Side-chain substitutions in a minibinder against tick MSS4

The target was the guanine nucleotide exchange factor MSS4 from ticks (Ixodoidea).

Target sequence: MDTNKGAGERTVGNGDTTRETLVENGKNKVHIECKYCSSRILNAGMCQFVQTEYTLPALERDDSAQDPKDNVENVTDFWCVEDIYTFENIGFSNTVGKAKYLACADCDRGPVGWHSLETKKSFVALSRVRHL

Starting binder sequence: QNFGEKKIVEVAPKLVSEVLKRIRIFYSSHGLKEFTRLSPTTFLISKELAEILRNYGLAKIIN

In silico complex, binder last:
């Protein structure tokens, strides 16, 4: 069972198709909105697609979870924003280690991503936002 | 309520929404909670942000 997982799914190119639909010349070709209130987070062309691993708190808590790691998600696909004034709408949590979490400033839902205090770059998870 | 040095900025009406977004982002990113909107087009904000807005041509410092 475990030896066959993912091979066909990853090679079918879902990630590549999604990237082709959403990315042009390394940048988002679509607008980015909050999943919950539809507030605009980023306009098209304003951020760079990057792949880097980061662990975020899970959006949907599993009340039956018995292991704390079931309430986190490892995320790999992000929209990278180098200047926080590029956002149309974003809020920052209090500092957590060397980062702050990002949330929709209009409805306060998130985290939709994270902000590095070391690099000053912001990373919005593709899986946590709506693309138009 | 913020006790740091403040400046009053005047903003052209067509730029107010852009300036408001920048004020909110600046304040959220610095853990600051309040700025003062003195009128539809004037704001009392931190000196650092006022200078940034002026340098980008988004506002005029009037005090």
């Amino acid at each position: 069972m475990d030896t066959n997982k993912g091979a066909g799914e990853r090679t079918v190119g879902n990630g590549d198709t999604t990237r082709e639909t959403l990315v042009e010349n390394g940048k988002n070709k679509v607008h980015i909105e909050c999943k919950y209130c539809s507030s605009r987070i980023l306009n098209a062309g304003m951020c760079q697609f990057v792949q880097t691993e980061y662990t975020l708190p899970a959006l949907e808590r599993d009340d039956s979870a018995q292991d704390p790691k079931d309430n986190v998600e490892n995320v790999t696909d992000f929209w990278c924003v180098e200047d926080i004034y590029t956002f149309e709408n974003i809020g920052f949590s209090n500092t957590v280690g060397k980062a702050k979490y990002l949330a929709c400033a209009d409805c306060d839902r998130g985290p939709v991503g994270w902000h590095s205090l070391e690099t000053k770059k912001s990373f919005v998870a593709l899986s946590r936002v709506r693309h138009l | 309520q913020n006790f740091g040095e403040k400046k009053i900025v005047e903003v052209a009406p067509k730029l107010v929404s852009e300036v408001l977004k920048r004020i909110r982002i600046f304040y959220s990113s610095h853990g600051l909670k309040e700025f003062t909107r003195l009128s539809p087009t004037t704001f009392l904000i931190s000196k650092e942000l006022a200078e940034i807005l002026r340098n980008y041509g988004l506002a005029k410092i009037i005090n």

All structures here were computer models, and their effects on binding were predicted rather than measured.

The first mutant made three substitutions in the binder's first helix: arginine in place of Lys21, lysine in place of Arg22 and phenylalanine in place of Ser29. Lys21 had formed a salt bridge with target Glu88, Arg22 had rested against target Tyr85, and Ser29 had touched target Phe92 while hydrogen bonding through its backbone to target Lys100. Predicted affinity was far higher, and this became the running best. Arg21 kept the salt bridge, Lys22 added a hydrogen bond to the Tyr85 backbone, and Phe29 settled among the target's Ile84, Phe92, Lys100 and His115. Binder residues Arg24, Ile52 and Tyr56 also gained contacts. The ring may have filled space that serine left empty, but this mutant alone could not apportion the credit.

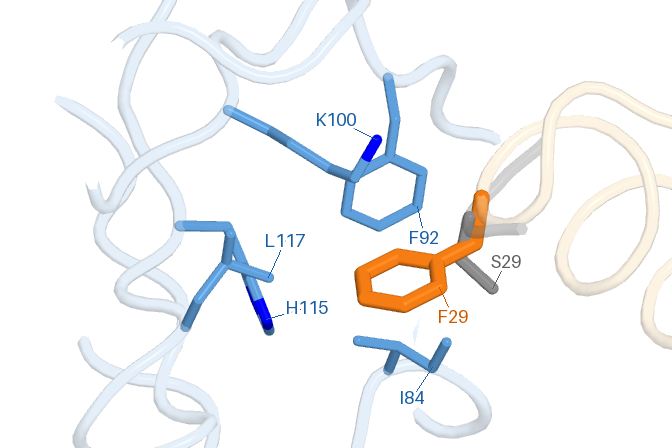
Phenylalanine (orange, new) in place of Ser29 (gray, old), with target Ile84, Phe92, Lys100 and His115 in blue. Only one of the repeated predictions is pictured each time, with dashes for its possible hydrogen bonds; the description keeps to bonds found in a majority of the models.

Next came leucine in place of Phe26, a first-helix residue that lay against target Tyr85. This was predicted to impair binding severely. No reliable bound arrangement emerged, so there were no new contacts to inspect. Leucine is also hydrophobic, which suggests that Tyr85 needed the size or flat aromatic face of phenylalanine beside it.

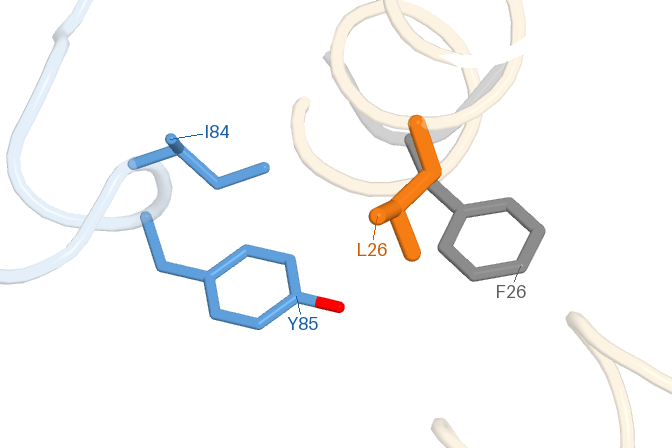
Leucine in place of Phe26, with target Ile84 and Tyr85.

Glutamate was then tried in place of Phe29, whose ring touched the target's Ile84, Phe92, Lys100 and His115. Predicted affinity fell sharply, and the binder could not be placed with confidence. Although glutamate might have paired with Lys100, burying a charge beside Ile84 and Phe92 probably cost more than such a pair could repay.

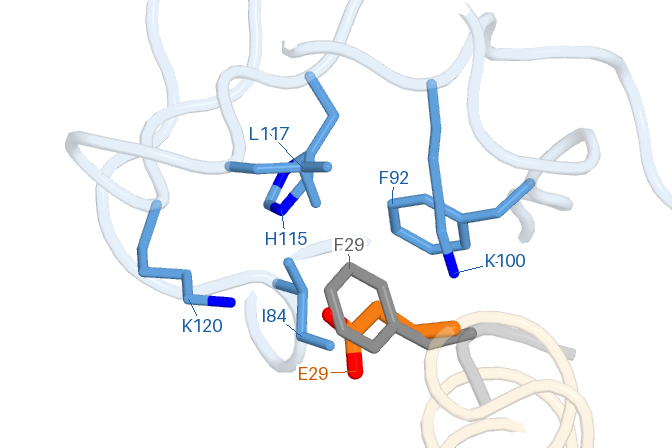
Glutamate in place of Phe29, with target Ile84, Phe92, Lys100 and His115.

In the binder's second helix, tryptophan went in place of Leu49, which only grazed target Tyr85. The mutant had far lower predicted affinity. Trp49 made fuller contact with Tyr85 and binder Arg21 gained hydrogen bonds to the target backbone, but binder Ile52 lost touch with Tyr85. The bulky indole may have crowded the side chains already arranged around that tyrosine.

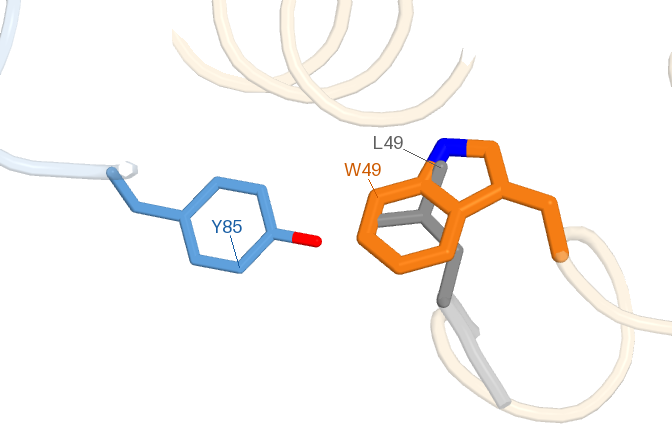
Tryptophan in place of Leu49, with target Tyr85.

Another mutant put leucine in place of Phe29, the ring lodged among target Ile84, Phe92, Lys100 and His115. Predicted affinity was lower. Leucine still met the first three, but lost His115 and the backbone hydrogen bond to Lys100. It appeared to offer suitable nonpolar chemistry without the ring's reach.

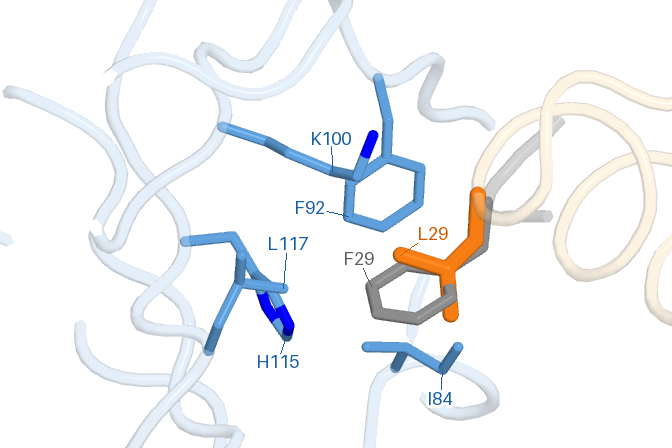
Leucine in place of Phe29, with target Ile84, Phe92, Lys100 and His115.

Leucine in place of Phe29 was then combined with phenylalanine in place of both Arg21 and Ile25. Beyond the Phe29 site, this involved Arg21's salt bridge to target Glu88 and Ile25's contacts with target Ile84, Tyr85 and Phe87. The combination was predicted to impair binding greatly and gave no dependable model of the complex. Since leucine alone had cost less, one or both new rings probably added to the damage.

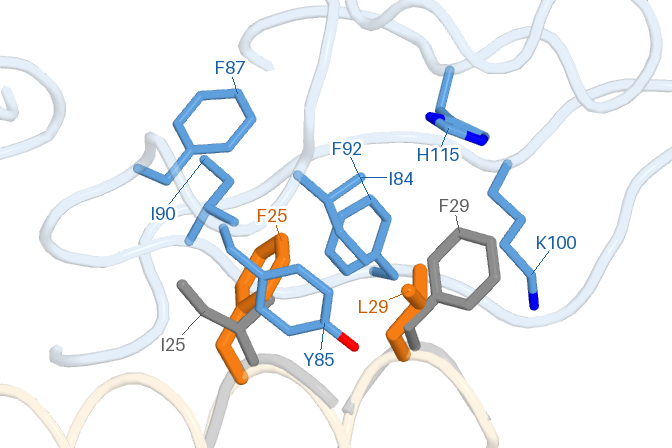
Leucine in place of Phe29 and phenylalanine in place of Ile25, overlaid on the earlier design's pose, with target Ile84, Tyr85, Phe87 and Phe92.

Alanine went in place of Tyr56, a second-helix residue that hydrogen bonded to target Asp83 and leaned on target Tyr85. Predicted affinity was about the same, and the running best stood. Ala56 made no lasting contact and binder Ile52 parted from Tyr85, while binder Arg21 gained hydrogen bonds to the backbone of target Tyr85 and Phe87. Either the tyrosine contributed little or these bonds made up for it.

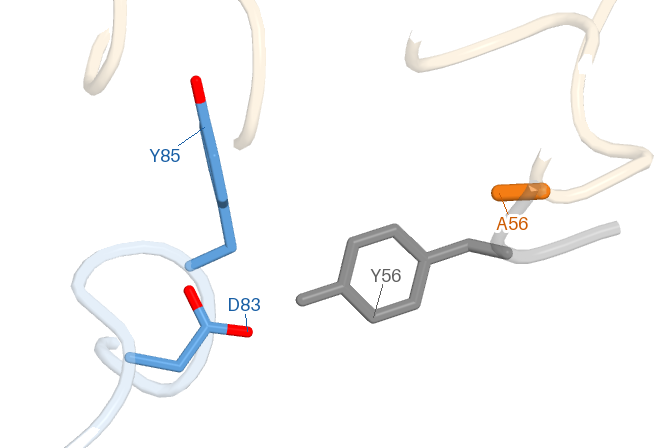
Alanine in place of Tyr56, with target Asp83 and Tyr85.

Alanine was also tried in place of Leu49, at the fringe of target Tyr85. This was predicted to improve binding, and the mutant became the running best. Ala49 had no steady contact with the target, and binder Lys22 lost its hydrogen bond to the Tyr85 backbone, so the contacts did not explain the gain. Taken with the tryptophan result, it suggested that a small residue here left its neighbours more room.

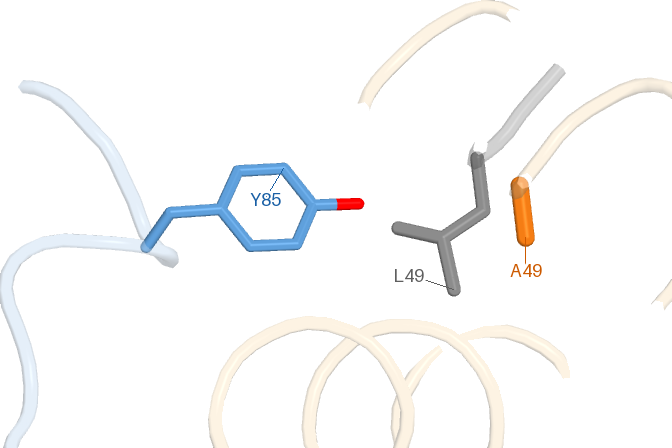
Alanine in place of Leu49, with target Tyr85.

The next mutant had proline in place of Ser46, a residue in the binder's third strand with no persistent target contact. Predicted affinity was higher, so Pro46 joined Ala49 in the running best. Proline made no steady contact either, though binder Lys22 regained its bond to the backbone of target Tyr85. Because proline restricts backbone motion, it may have steadied the approach to the second helix, but any such effect was indirect.

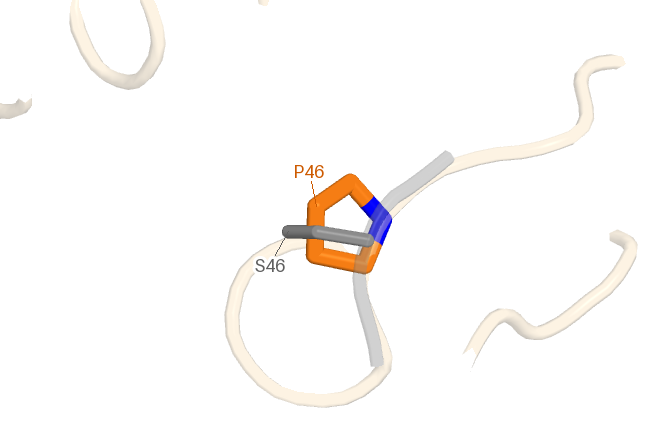
Proline in place of Ser46, with no target residue near enough to draw.

Three first-helix substitutions followed: leucine in place of Lys22, phenylalanine in place of Ile25 and valine in place of Phe26. All three original residues touched target Tyr85, and Ile25 also reached target Ile84 and Phe87. Predicted affinity dropped steeply, with no trustworthy placement of the binder. Reshaping so much of the surface around Tyr85 probably spoiled the fit, though no single substitution could be blamed.

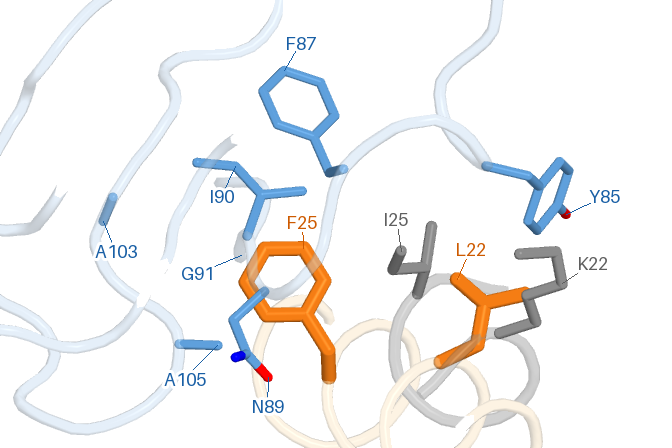
Phenylalanine in place of Ile25 and leucine in place of Lys22, overlaid on the earlier design's pose, with target Tyr85, Phe87 and Ile90.

Lysine was put in place of Arg24, which sat on the first helix and made a hydrogen bond to target Asn89 and a salt bridge to target Asp106. Predicted binding was essentially unchanged, and arginine stayed. Lysine preserved the charge pair but lost the bond to Asn89, which therefore seemed dispensable.

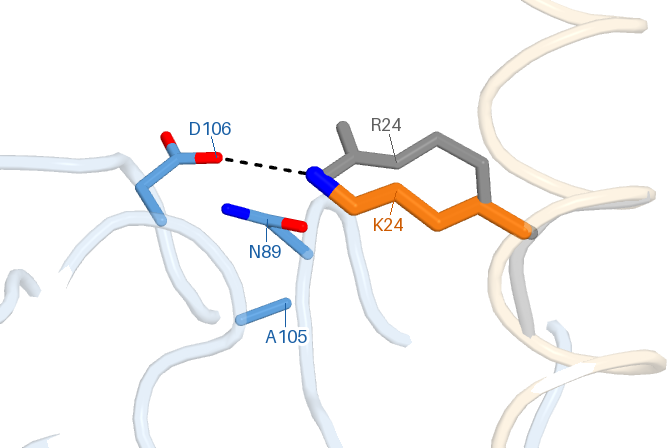
Lysine in place of Arg24, with target Asn89, Ala105 and Asp106.

Threonine in place of Arg24 set a short, neutral side chain opposite the same target partners, Asn89 and Asp106. Predicted affinity again held level, leaving the running best as it was. Thr24 had no lasting target contact, so even the salt bridge apparently added little, perhaps because water competes well for charges at the edge of an interface.

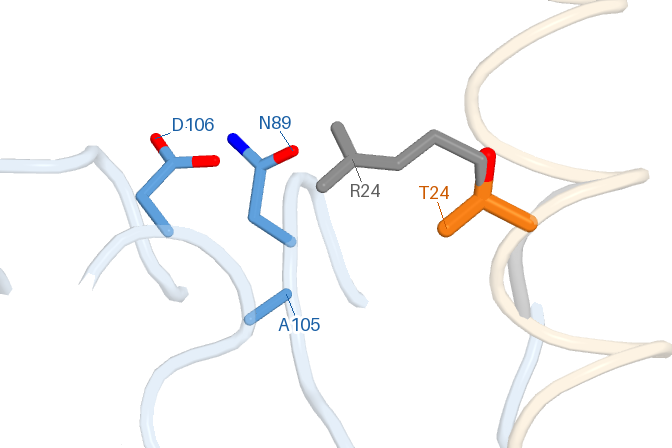
Threonine in place of Arg24, with target Asn89, Ala105 and Asp106.

Another mutant combined histidine in place of Arg21, tyrosine in place of Lys22 and asparagine in place of Tyr56. On the target, Arg21 had paired with Glu88, Lys22 had bonded to the Tyr85 backbone, and Tyr56 had touched Asp83 and Tyr85. Predicted affinity was far lower. His21 bonded to the backbone of target Phe87 but made no salt bridge, Tyr22 touched Tyr85 without a hydrogen bond, and Asn56 lost contact. Binder Arg24 also lost its bridge to target Asp106. Removing two positive charges near an acidic loop was a plausible cause, though the substitutions were not separated.

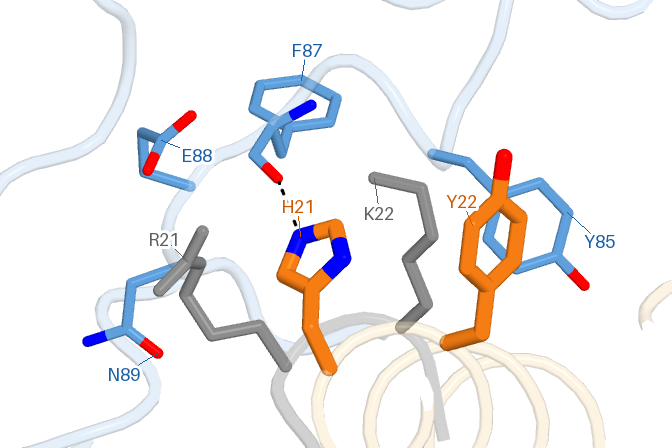
Histidine in place of Arg21 and tyrosine in place of Lys22, with target Tyr85, Phe87 and Glu88.

Arginine then went in place of Ile25, which nestled against target Ile84, Tyr85 and Phe87. The substitution was predicted to impair binding heavily. Yet Arg25 kept those neighbours, reached target Ile90 and Phe92, and hydrogen bonded to the backbone of target Ile84, Phe87 and Glu88. Nearby, binder Arg21 altered its hold on Glu88 and binder Arg24 lost its salt bridge. The cost of stripping water from a charged group in this hydrophobic patch likely outweighed the added contacts.

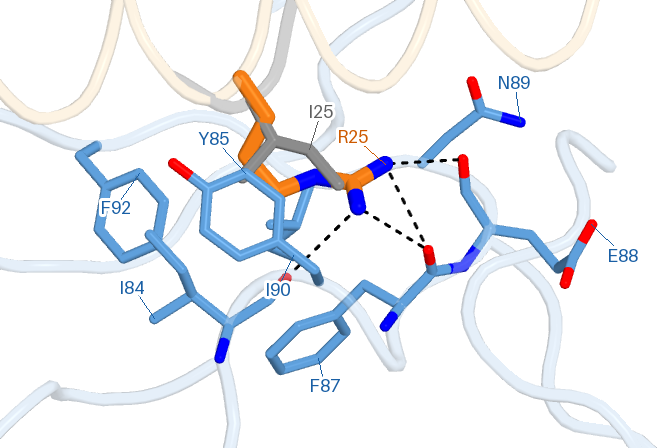
Arginine in place of Ile25, with target Ile84, Tyr85, Phe87, Glu88, Ile90 and Phe92.

Serine in place of Phe29 restored the starting residue where the ring met target Ile84, Phe92, Lys100 and His115. Predicted affinity was much lower. Serine retained only the Phe92 contact and the backbone bond to Lys100. This reversal isolated position 29 and supported the idea that the ring supplied much of the first mutant's gain.

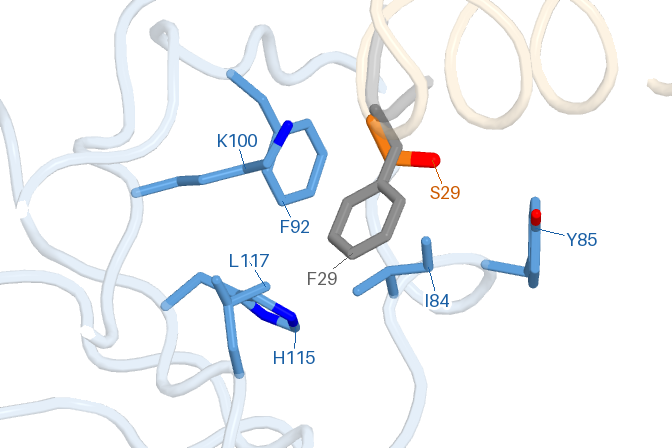
Serine in place of Phe29, with target Ile84, Phe92, Lys100 and His115.

Threonine was tried in place of Phe29 as well, facing the same group of target residues. It too was predicted to impair binding greatly. Thr29 touched only target Ile84 and lacked the backbone bond to target Lys100. Its hydroxyl probably suited the nonpolar site poorly, and its branching close to the backbone tends to be unfavorable in a helix.

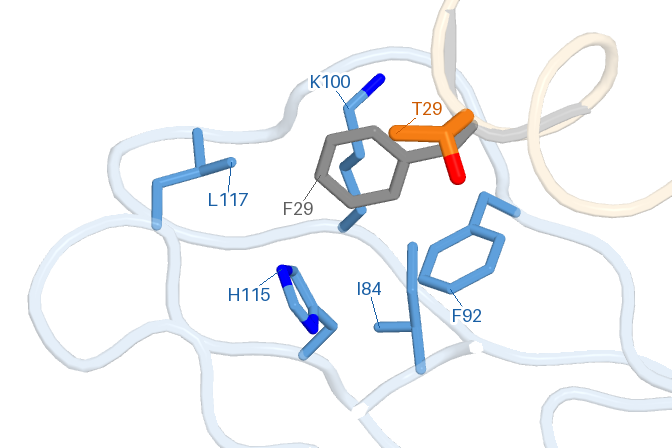
Threonine in place of Phe29, with target Ile84, Phe92, Lys100 and His115.

Glutamate in place of Lys22 reversed the charge of a residue that lay along target Tyr85 and bonded to its backbone. A large drop in predicted affinity followed. Glu22 still touched Tyr85 but made no hydrogen bond. The Ala49 mutant had lost that bond and still improved, so the likelier problem was negative charge near the loop carrying target Asp83 and Glu88.

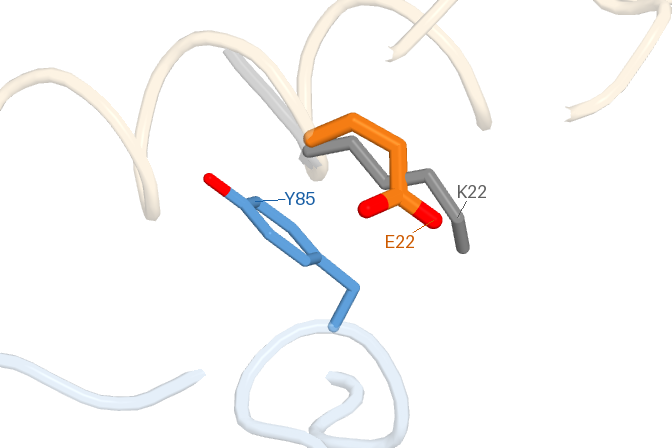
Glutamate in place of Lys22, with target Tyr85.

On the second helix, leucine went in place of Ile52, another neighbour of target Tyr85. Predicted affinity was much the same, and isoleucine was retained. Leu52 kept the contact. Binder Arg21 traded its salt bridge for hydrogen bonds to the backbone of target Tyr85 and Phe87, and binder Lys22 lost its hydrogen bond. Either hydrophobic isomer seemed able to cover this side of the tyrosine.

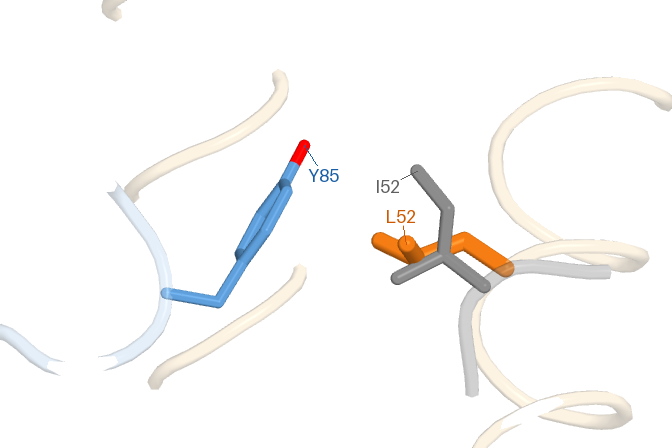
Leucine in place of Ile52, with target Tyr85.

Alanine in place of Phe29 left a methyl group where the ring had contacted target Ile84, Phe92, Lys100 and His115. Predicted affinity was lower, though the fall was smaller than with serine or threonine. Ala29 kept the same contacts as serine, with Phe92 and Lys100, so contacts could not explain the difference. Alanine's nonpolar character and preference for helices may have softened the loss.

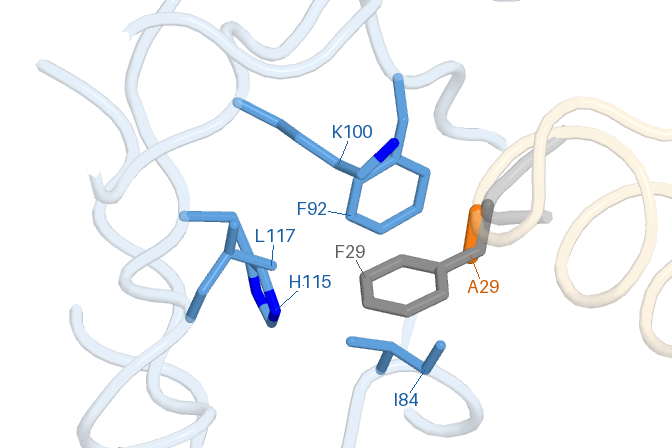
Alanine in place of Phe29, with target Ile84, Phe92, Lys100 and His115.

The best design overall carried Arg21, Lys22, Phe29, Pro46 and Ala49. Its interface was modelled with confidence, and its predicted affinity was far higher than that of the starting binder.

Best binder sequence: QNFGEKKIVEVAPKLVSEVLRKIRIFYSFHGLKEFTRLSPTTFLIPKEAAEILRNYGLAKIIN

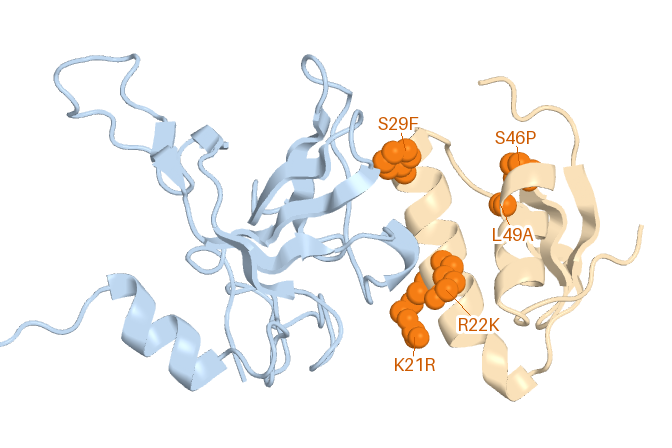
The whole final complex, with the target in pale blue, the binder in pale orange and the side chains that differ from the start as orange spheres.

Against this target, the predictions favor a binder helix that presents hydrophobic side chains to the stretch from Ile84 to Phe92. Binder positions 25, 26 and 29 appear to carry the interface: isoleucine at 25 against target Ile84, Tyr85 and Phe87, phenylalanine at 26 against Tyr85, and phenylalanine at 29 among target Ile84, Phe92, Lys100 and His115. They also favor positive side chains at binder positions 21 and 22, near target Glu88 and Tyr85, although position 21 was never varied alone. Around this core, the models prefer a small residue at binder position 49 and proline at 46, while 24, 52 and 56 tolerated the substitutions tried. They disfavor arginine at 25, leucine at 26, a polar or smaller residue at 29, negative charge at 22 and bulk at 49, even where the new side chain touches more of the target.